Designing a nanobody against a bacterial DUF4440 protein

The target is a bacterial protein containing DUF4440, a domain of unknown function. The site in question combines strands and loops, with aromatic and aliphatic side chains interspersed among polar groups.

Target sequence: MNTSDLELAIAKEEKLLEAMQTNNIELLDRLLHDELLFHTPDGQTVTKAMDLNNYRSGHVNWRTLTPSDRMIHQIGDNIIVAVTVEIQGNYFGQEINGKFRYLRVWKQFHDDWKVIAGSVVVISST

Starting nanobody: QVQLQESGGGLVQAGGSLRLSCTTSGRTSIIKVLSWFRQAPGEEREFVGAINWVLESSYYADSVKGRFTISRDNAKNTFYLQMNSLKTEDTAVYYCAASRTMTPQDEEDFDYWGQGTQVTVSS

Modelled complex:
């Protein structure tokens, strides 16, 4: 993976976290592929429409998102990202303060990159 | 299916402590959230607190924060409500409940309920 692709991947990841933290539905819609599938920690599959609805409705409200331990692999026009995110926020009325490990797949579509798959597991919480 | 049974209720003086138990049996692996509710005579049933097993978080109603603590003993298939600094307004029938969803929003999202145990706090 060349240096410019790595820098682009990091910039896209930071933009995604910004969109999540600010409930920026328009930006999330642009960053997420329409066919996205995402696994939540309990093994449920969430579609893009469901995910956007969770942000739009206010059921998901991340006050702070702090990434660490990022691993990035490029495989053709796909970028695989593993990242730990320390989260403080509210999730369906539940106060969250913990660390979560995300796995995300970004795919290039012309000059744009979109998340096409992901999952999250719990590392620790309080 | 899942069965829930409360125990540990009784009479206690204001300022005292009491620990309730909820024993779970059956297909307990499908449970995502374990919760306590209570209902005083003539009132609506109200949320007390919950433990989310998936997210490993606990959360409580404002009226009990700092006084009540929920914990779980997986080896005994039991979860507890530790009630400290009890007030007469804590008098109620206490119910344990379990949800198969990680994100319960209402009583309707709790699939399994115990029969209740009476807690009476005297002045």
């Amino acid at each position: 993976m060349n240096t410019s692709d790595l820098e682009l991947a990091i910039a896209k990841e930071e933009k995604l976290l910004e969109a999540m933290q600010t409930n920026n539905i328009e930006l999330l819609d642009r960053l997420l592929h329409d066919e996205l599938l995402f696994h939540t920690p309990d093994g449920q599959t969430v579609t893009k429409a469901m995910d956007l609805n969770n942000y739009r409705s206010g059921h998901v409200n991340w006050r702070t998102l702090t990434p660490s331990d990022r691993m990035i692999h490029q495989i053709g026009d796909n970028i695989i990202v593993a990242v730990t995110v320390e989260i403080q926020g509210n999730y369906f009325g539940q106060e969250i303060n913990g660390k979560f490990r995300y796995l995300r797949v970004w795919k290039q579509f012309h000059d744009d990159w979109k998340v096409i798959a992901g999952s999250v597991v719990v590392i620790s919480s309080t | 299916q899942v069965q829930l049974q409360e125990s540990g209720g009784g009479l206690v003086q204001a300022g005292g402590s009491l620990r309730l138990s909820c024993t779970t049996s059956g297909r307990t692996s499908i449970i995502k959230v374990l919760s306590w509710f209570r209902q005083a005579p003539g009132e609506e049933r109200e949320f007390v607190g919950a433990i989310n097993w998936v997210l490993e978080s606990s959360y409580y109603a404002d009226s009990v924060k700092g006084r009540f603590t929920i914990s779980r003993d997986n080896a005994k298939n039991t979860f507890y409500l530790q009630m400290n600094s009890l007030k007469t307004e804590d008098t109620a029938v206490y119910y344990c409940a379990a949800s198969r969803t990680m994100t319960p929003q209402d009583e309707e999202d709790f699939d399994y309920w115990g029969q209740g145990t009476q807690v009476t706090v005297s002045s």

Numbering runs sequentially along each chain and follows no antibody scheme. All structures here are predicted, and every change in binding is computed from them rather than measured.

At the start, CDR1 of the nanobody places Lys32 against target Asp42. CDR2 contacts target Pro41, Asp42, Tyr91, Gln94, Ile96 and Ser125, while CDR3 meets target Asp42, Tyr91, Phe92 and Gln94. Each candidate is made from, and compared with, the best sequence so far, called the working design.

1. Ser57His replaces a CDR2 serine that only grazes target Gln94, Glu95, Ile96, Ser125 and Thr126. Predicted affinity falls sharply, and the starting sequence remains the working design. The candidate cannot be placed reliably on the target. The larger imidazole ring may be hard to accommodate in the loop as it stands.

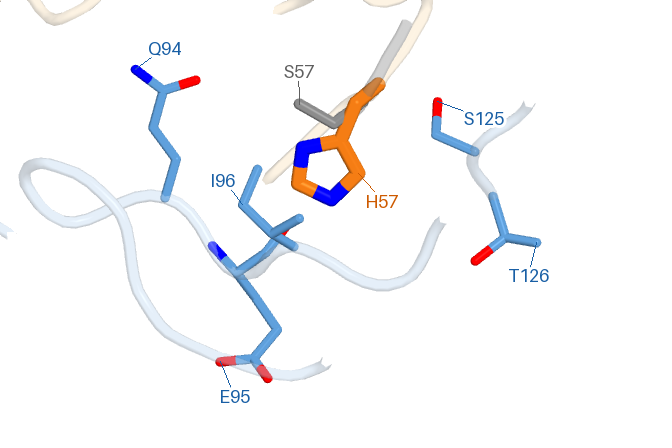
Ser57His laid onto the working design's pose, with the old side chain gray, the new one orange, and target Gln94, Glu95, Ile96, Ser125 and Thr126 blue. Here and below, any dashes link polar atoms that lie close in one sampled model; the text counts only contacts that most of the models share.

2. Glu56Arg/Ser57His pairs the same histidine with a mutation of its neighbour, a glutamate that makes a backbone hydrogen bond to target Ser125. Predicted affinity is higher, and this becomes the working design. Arg56 lies against target Val122 and hydrogen bonds to the backbone of Ile123. His57 packs against and hydrogen bonds to target Gln94, while binder Leu55 loses contact with target Ile96. Only the arginine distinguishes this candidate from the first, so its hold on the target strand may be what lets the histidine settle.

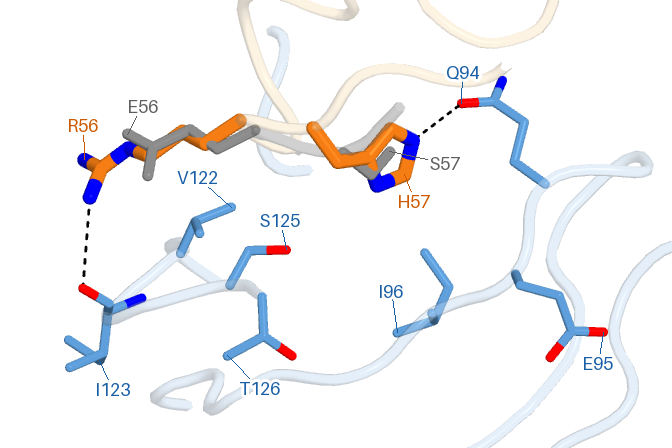
Glu56Arg/Ser57His with target residues including Gln94, Ile96, Val122, Ile123 and Ser125.

3. Val54Tyr/Tyr59Asp changes two CDR2 residues: a valine resting on target Pro41 and Asp42, and a tyrosine lying against target Gln94. The result is a large predicted loss, and neither mutation is kept. No dependable binding mode emerges. Tyrosine may be too bulky at 54, and aspartate at 59 trades a broad ring for a small charged group, but the two effects cannot be separated.

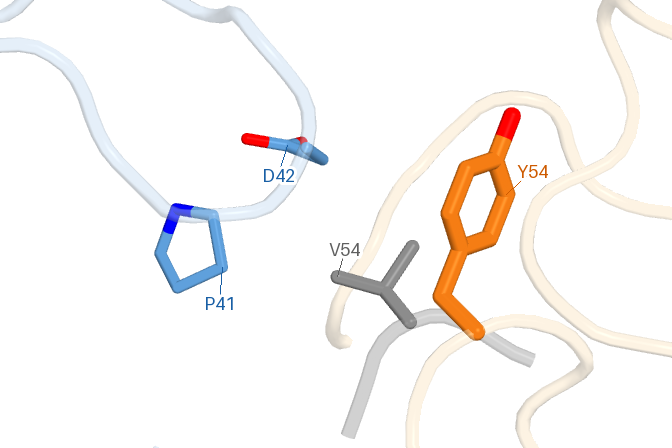
Val54Tyr superimposed on the working design's pose, beside target Pro41 and Asp42.

4. Leu55Val/Met102Gly shortens two side chains that touch target Tyr91. Leu55 in CDR2 also makes a backbone hydrogen bond to target Ser125, and Met102 in CDR3 covers target Pro41 and Asp42 while its backbone bonds to Gln94. The pair is predicted to weaken binding greatly and is dropped. The modelled complex is uncertain. Lost hydrophobic packing is a plausible cause, and glycine may also loosen CDR3.

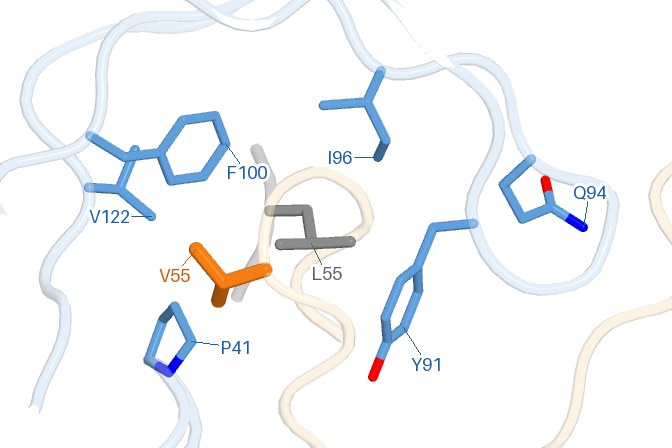
Leu55Val among target Pro41, Tyr91, Gln94, Ile96, Phe100 and Val122.

5. Gln105Leu replaces a CDR3 glutamine that leans on target Phe92 and hydrogen bonds to its backbone. Predicted affinity is much lower, so the working design is unchanged. There is no trustworthy pose to inspect. A leucine side chain cannot make that hydrogen bond, and in this sequence background it apparently gains too little in return.

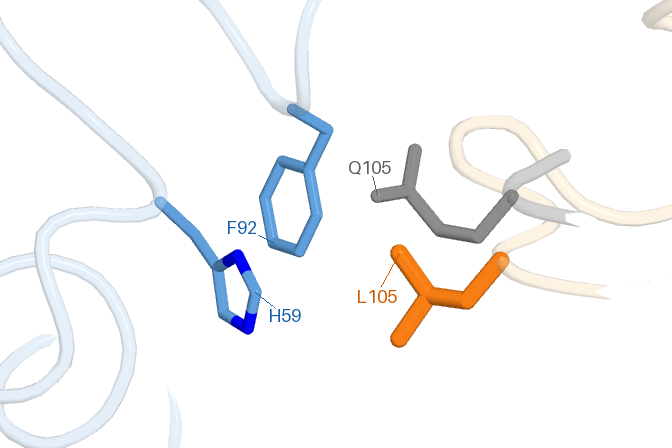
Gln105Leu next to target His59 and Phe92.

6. Val54Tyr/Arg56Tyr puts two aromatic rings into CDR2, replacing the valine on target Pro41 and Asp42 and the arginine on target Val122 and Ile123. This is predicted to be strongly deleterious and is set aside. The nanobody's placement is unresolved. Both candidates carrying Tyr54 fare badly, which is consistent with crowding there, although neither tests it alone.

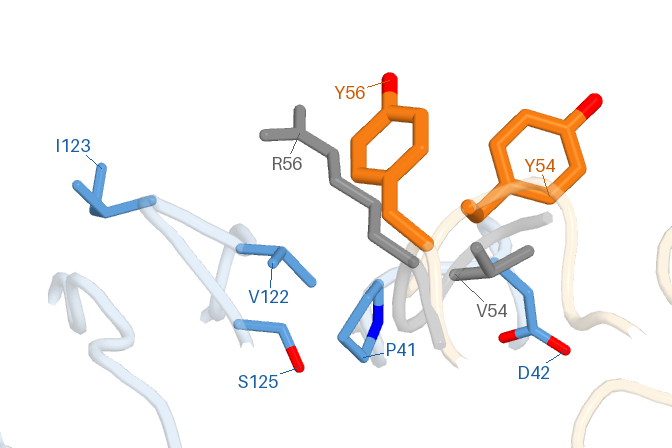
Val54Tyr/Arg56Tyr overlaid on the working design's pose, with target Pro41, Asp42, Val122, Ile123 and Ser125.

7. Val54Ile adds one carbon to the side chain facing target Pro41 and Asp42. Predicted affinity rises, and Ile54 joins Arg56 and His57 in the working design. Isoleucine touches the same residues, and binder Lys32 now forms a salt bridge with target Asp42. Isoleucine keeps valine's branching near the backbone while probably filling the space better, and a small resulting shift could bring the two charges together.

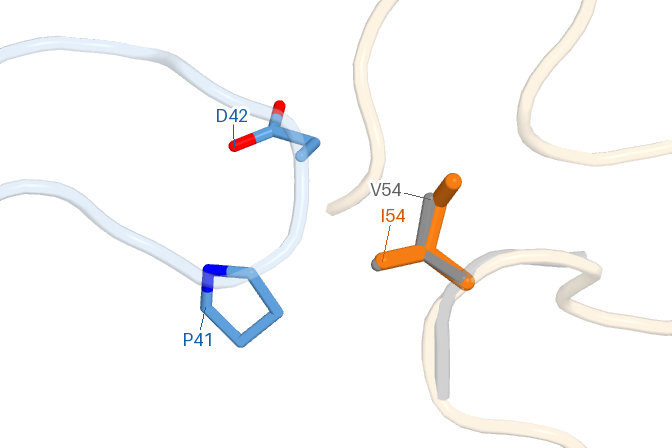
Val54Ile facing target Pro41 and Asp42.

8. Arg56Thr/Tyr59Thr places threonine at two CDR2 positions. In the working design, Arg56 contacts target Val122 and Ile123 and makes a backbone hydrogen bond to Ser125, while Tyr59 flanks target Gln94. A large predicted loss follows, and both mutations are discarded. No clear pose is found. Threonine may simply be too short to stand in for one or both residues.

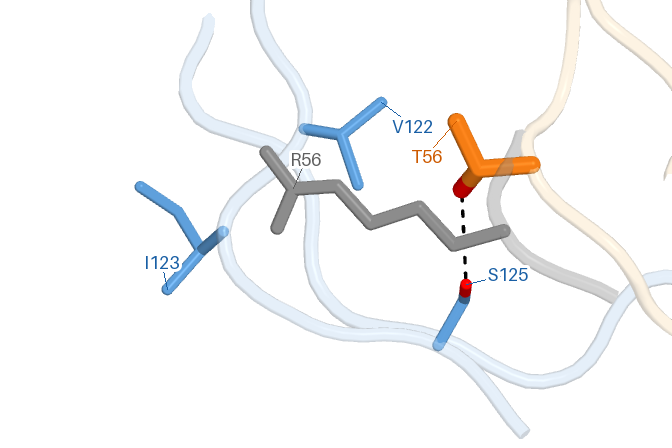
Arg56Thr alongside target Val122, Ile123 and Ser125.

9. Arg56Trp/His57Ile substitutes hydrophobic residues for the arginine bonded to the backbone of target Ile123 and the histidine bonded to target Gln94. Predicted affinity falls steeply, and the working design stands. The prediction settles on no reliable arrangement. Isoleucine has no polar group to offer the glutamine, and a rigid indole may not follow the target strand as a flexible arginine can.

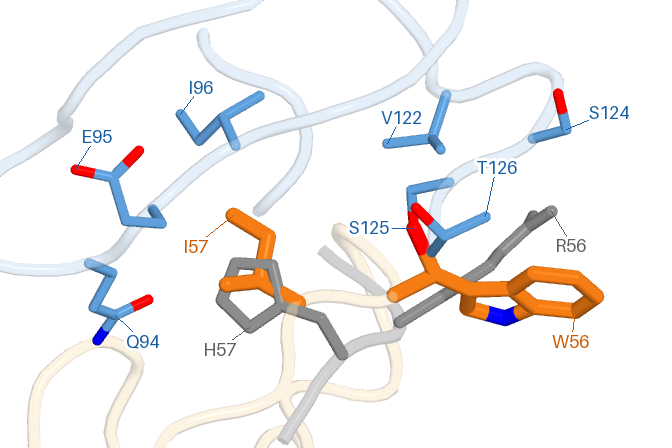
Arg56Trp/His57Ile with target residues including Gln94, Ile96, Val122 and Ser125.

10. Ile54Arg/Met102Trp alters two residues that pack against target Pro41 and Asp42, with the methionine also reaching Tyr91. The combination is predicted to weaken binding severely and is not retained. Its geometry is too uncertain to assign contacts. Arginine could in principle pair with the aspartate, but one or both larger side chains probably overfill this patch.

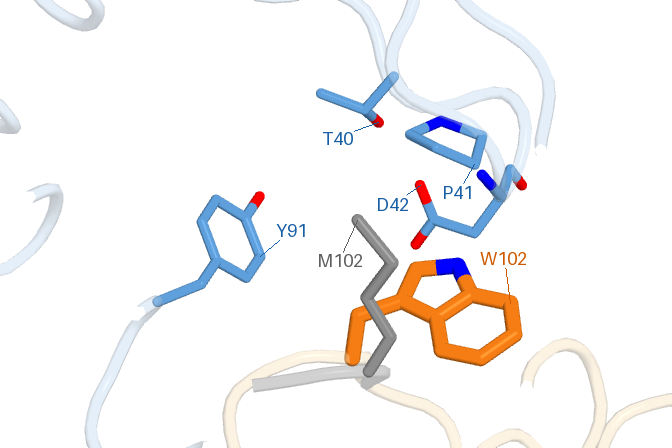
Met102Trp laid onto the working design's pose, near target Thr40, Pro41, Asp42 and Tyr91.

11. Ser29Phe changes a CDR1 serine that has no persistent contact with the target. Predicted affinity is lower, though by less than in the earlier losses, and serine stays. Phenylalanine makes no lasting contact either, so the contacts do not explain this result.

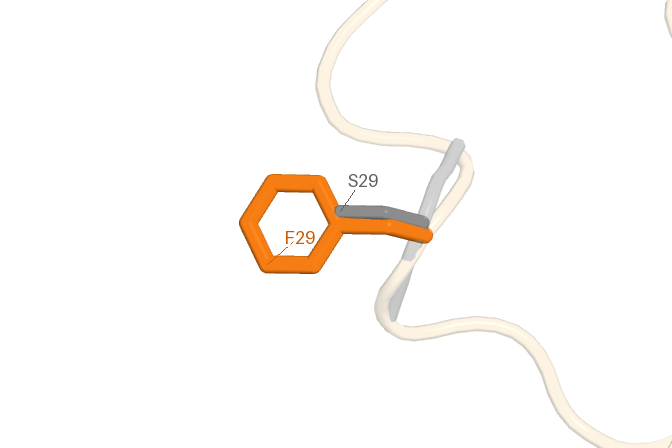
Ser29Phe, with no target residue near enough to be drawn.

12. Arg56Ile/His57Gln mutates the arginine beside target Val122, Ile123 and Ser125, together with the histidine that bonds to target Gln94. Predicted affinity is far lower, and the candidate is left behind. No convincing complex is modelled. Glutamine can still form hydrogen bonds, but with a different geometry from histidine, and isoleucine cannot reproduce arginine's side-chain bond to the strand. Either difference could matter.

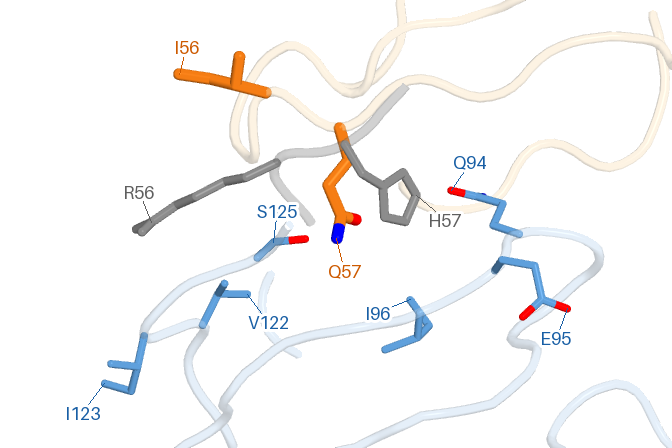
Arg56Ile/His57Gln superimposed on the working design's pose, with target Gln94, Glu95, Ile96, Val122, Ile123 and Ser125.

13. Asn52Asp/Leu55Arg introduces two charges into CDR2, where Asn52 hydrogen bonds to target Gln94 and Leu55 contacts target Tyr91 and Ser125. The predicted loss is large, so neither is carried forward. The binding mode is undetermined. Aspartate lacks asparagine's hydrogen bond donor, and arginine may bring its charge into largely nonpolar surroundings.

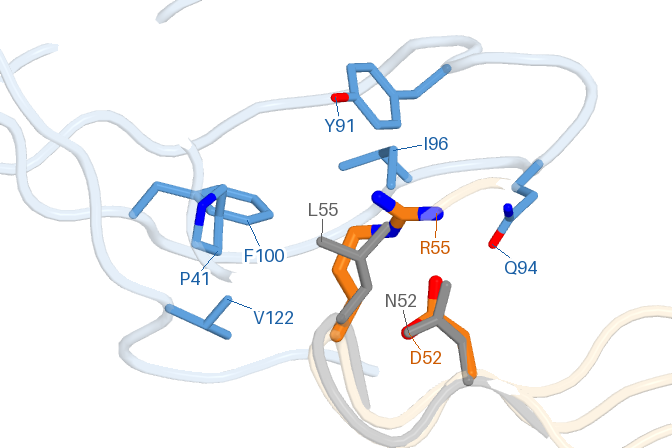
Asn52Asp/Leu55Arg overlaid on the working design's pose, among target Pro41, Tyr91, Gln94, Ile96, Phe100 and Val122.

14. Lys32Tyr/Thr103Asp replaces the CDR1 lysine paired with target Asp42 and a CDR3 threonine seated against target Tyr91 and Phe92. The pair is predicted to be highly deleterious, and the working design keeps both original residues. With no secure pose, the explanation is tentative: tyrosine cannot form the salt bridge, and a carboxylate is costly to bury against aromatic rings.

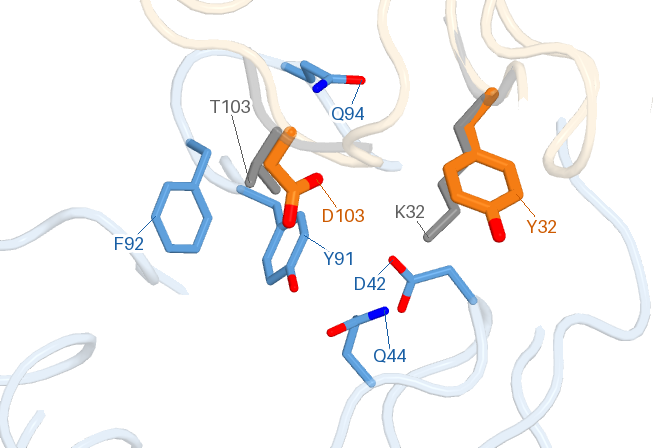
Lys32Tyr/Thr103Asp laid onto the working design's pose, with target Asp42, Gln44, Tyr91, Phe92 and Gln94.

15. His57Ser/Gln105Asn shortens two hydrogen bonding side chains, the histidine at target Gln94 and the glutamine at target Phe92. Predicted affinity falls a long way, and the mutations are not adopted. Ser57 only brushes the target, and Asn105 holds no stable contact. Binder Leu55 regains target Ile96, while binder Met102 loses target Pro41. Both new side chains seem too short to keep the hydrogen bonds, though the share of each in the loss is unknown.

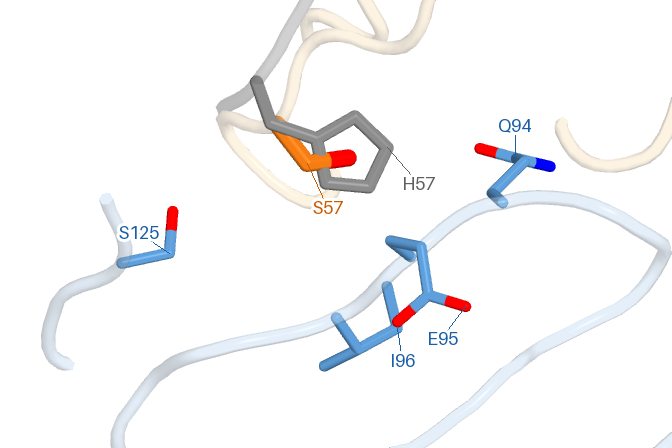
His57Ser near target Gln94, Glu95, Ile96 and Ser125.

16. Trp53Lys/Gln105Leu changes a CDR2 tryptophan with no consistent target contact, along with the glutamine that packs against and bonds to target Phe92. Together they are predicted to strengthen binding, and both enter the working design. Leu105 packs against target His59 and Phe92, while Lys53 makes no persistent contact. Because Gln105Leu alone gives a large predicted loss in candidate 5, its effect appears to depend on Lys53, the intervening Val54Ile, or both. The contacts do not reveal how.

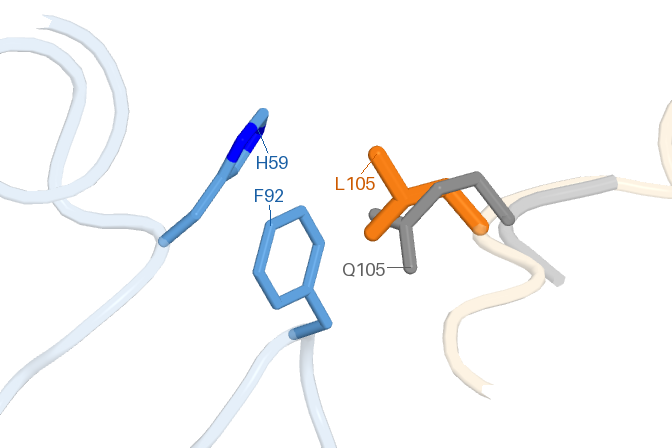
Gln105Leu with target His59 and Phe92.

The best design overall is candidate 16, carrying Trp53Lys/Val54Ile/Glu56Arg/Ser57His/Gln105Leu. Its predicted affinity is far higher than that of the starting nanobody, and its interface is modelled with confidence.

Final sequence: QVQLQESGGGLVQAGGSLRLSCTTSGRTSIIKVLSWFRQAPGEEREFVGAINKILRHSYYADSVKGRFTISRDNAKNTFYLQMNSLKTEDTAVYYCAASRTMTPLDEEDFDYWGQGTQVTVSS

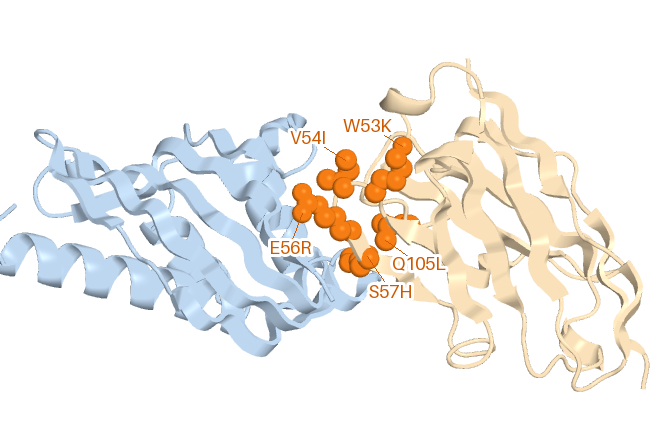
The whole final complex, with the target pale blue, the nanobody pale orange and the side chains that differ from the start as orange spheres.

The predictions favor medium-sized nonpolar side chains over target Pro41, Asp42 and Tyr91. Binder Ile54, Leu55 and Met102 share this surface, with the methionine also reaching target Thr40 and Lys32 supplying a countercharge to target Asp42. Nearby, binder Thr103 rests on target Tyr91 and Phe92. Position 105 contacts target Phe92 with either a hydrogen bonding glutamine or, in the final background, a leucine that also touches target His59.

At target Gln94, the predictions favor hydrogen bonds from binder Asn52, His57 and the Met102 backbone, with the ring of Tyr59 alongside. His57, which also packs against target Ile96 in the final model, is favored only in company with Arg56. That long side chain lies on target Val122 while its backbone bonds to Ser125, although its earlier bond to target Ile123 is absent from the final model.

The changes to avoid, on these predictions, are tyrosine or arginine at 54, shrinking 55 and 102, tryptophan at 102, new charges at 52, 55, 59 or 103, and replacement of Lys32 or Arg56. These warnings come from paired mutations, so they apply most firmly to the combinations tried. Phenylalanine at 29 is disfavored on its own, as are His57 and Leu105 without the mutations that accompany them.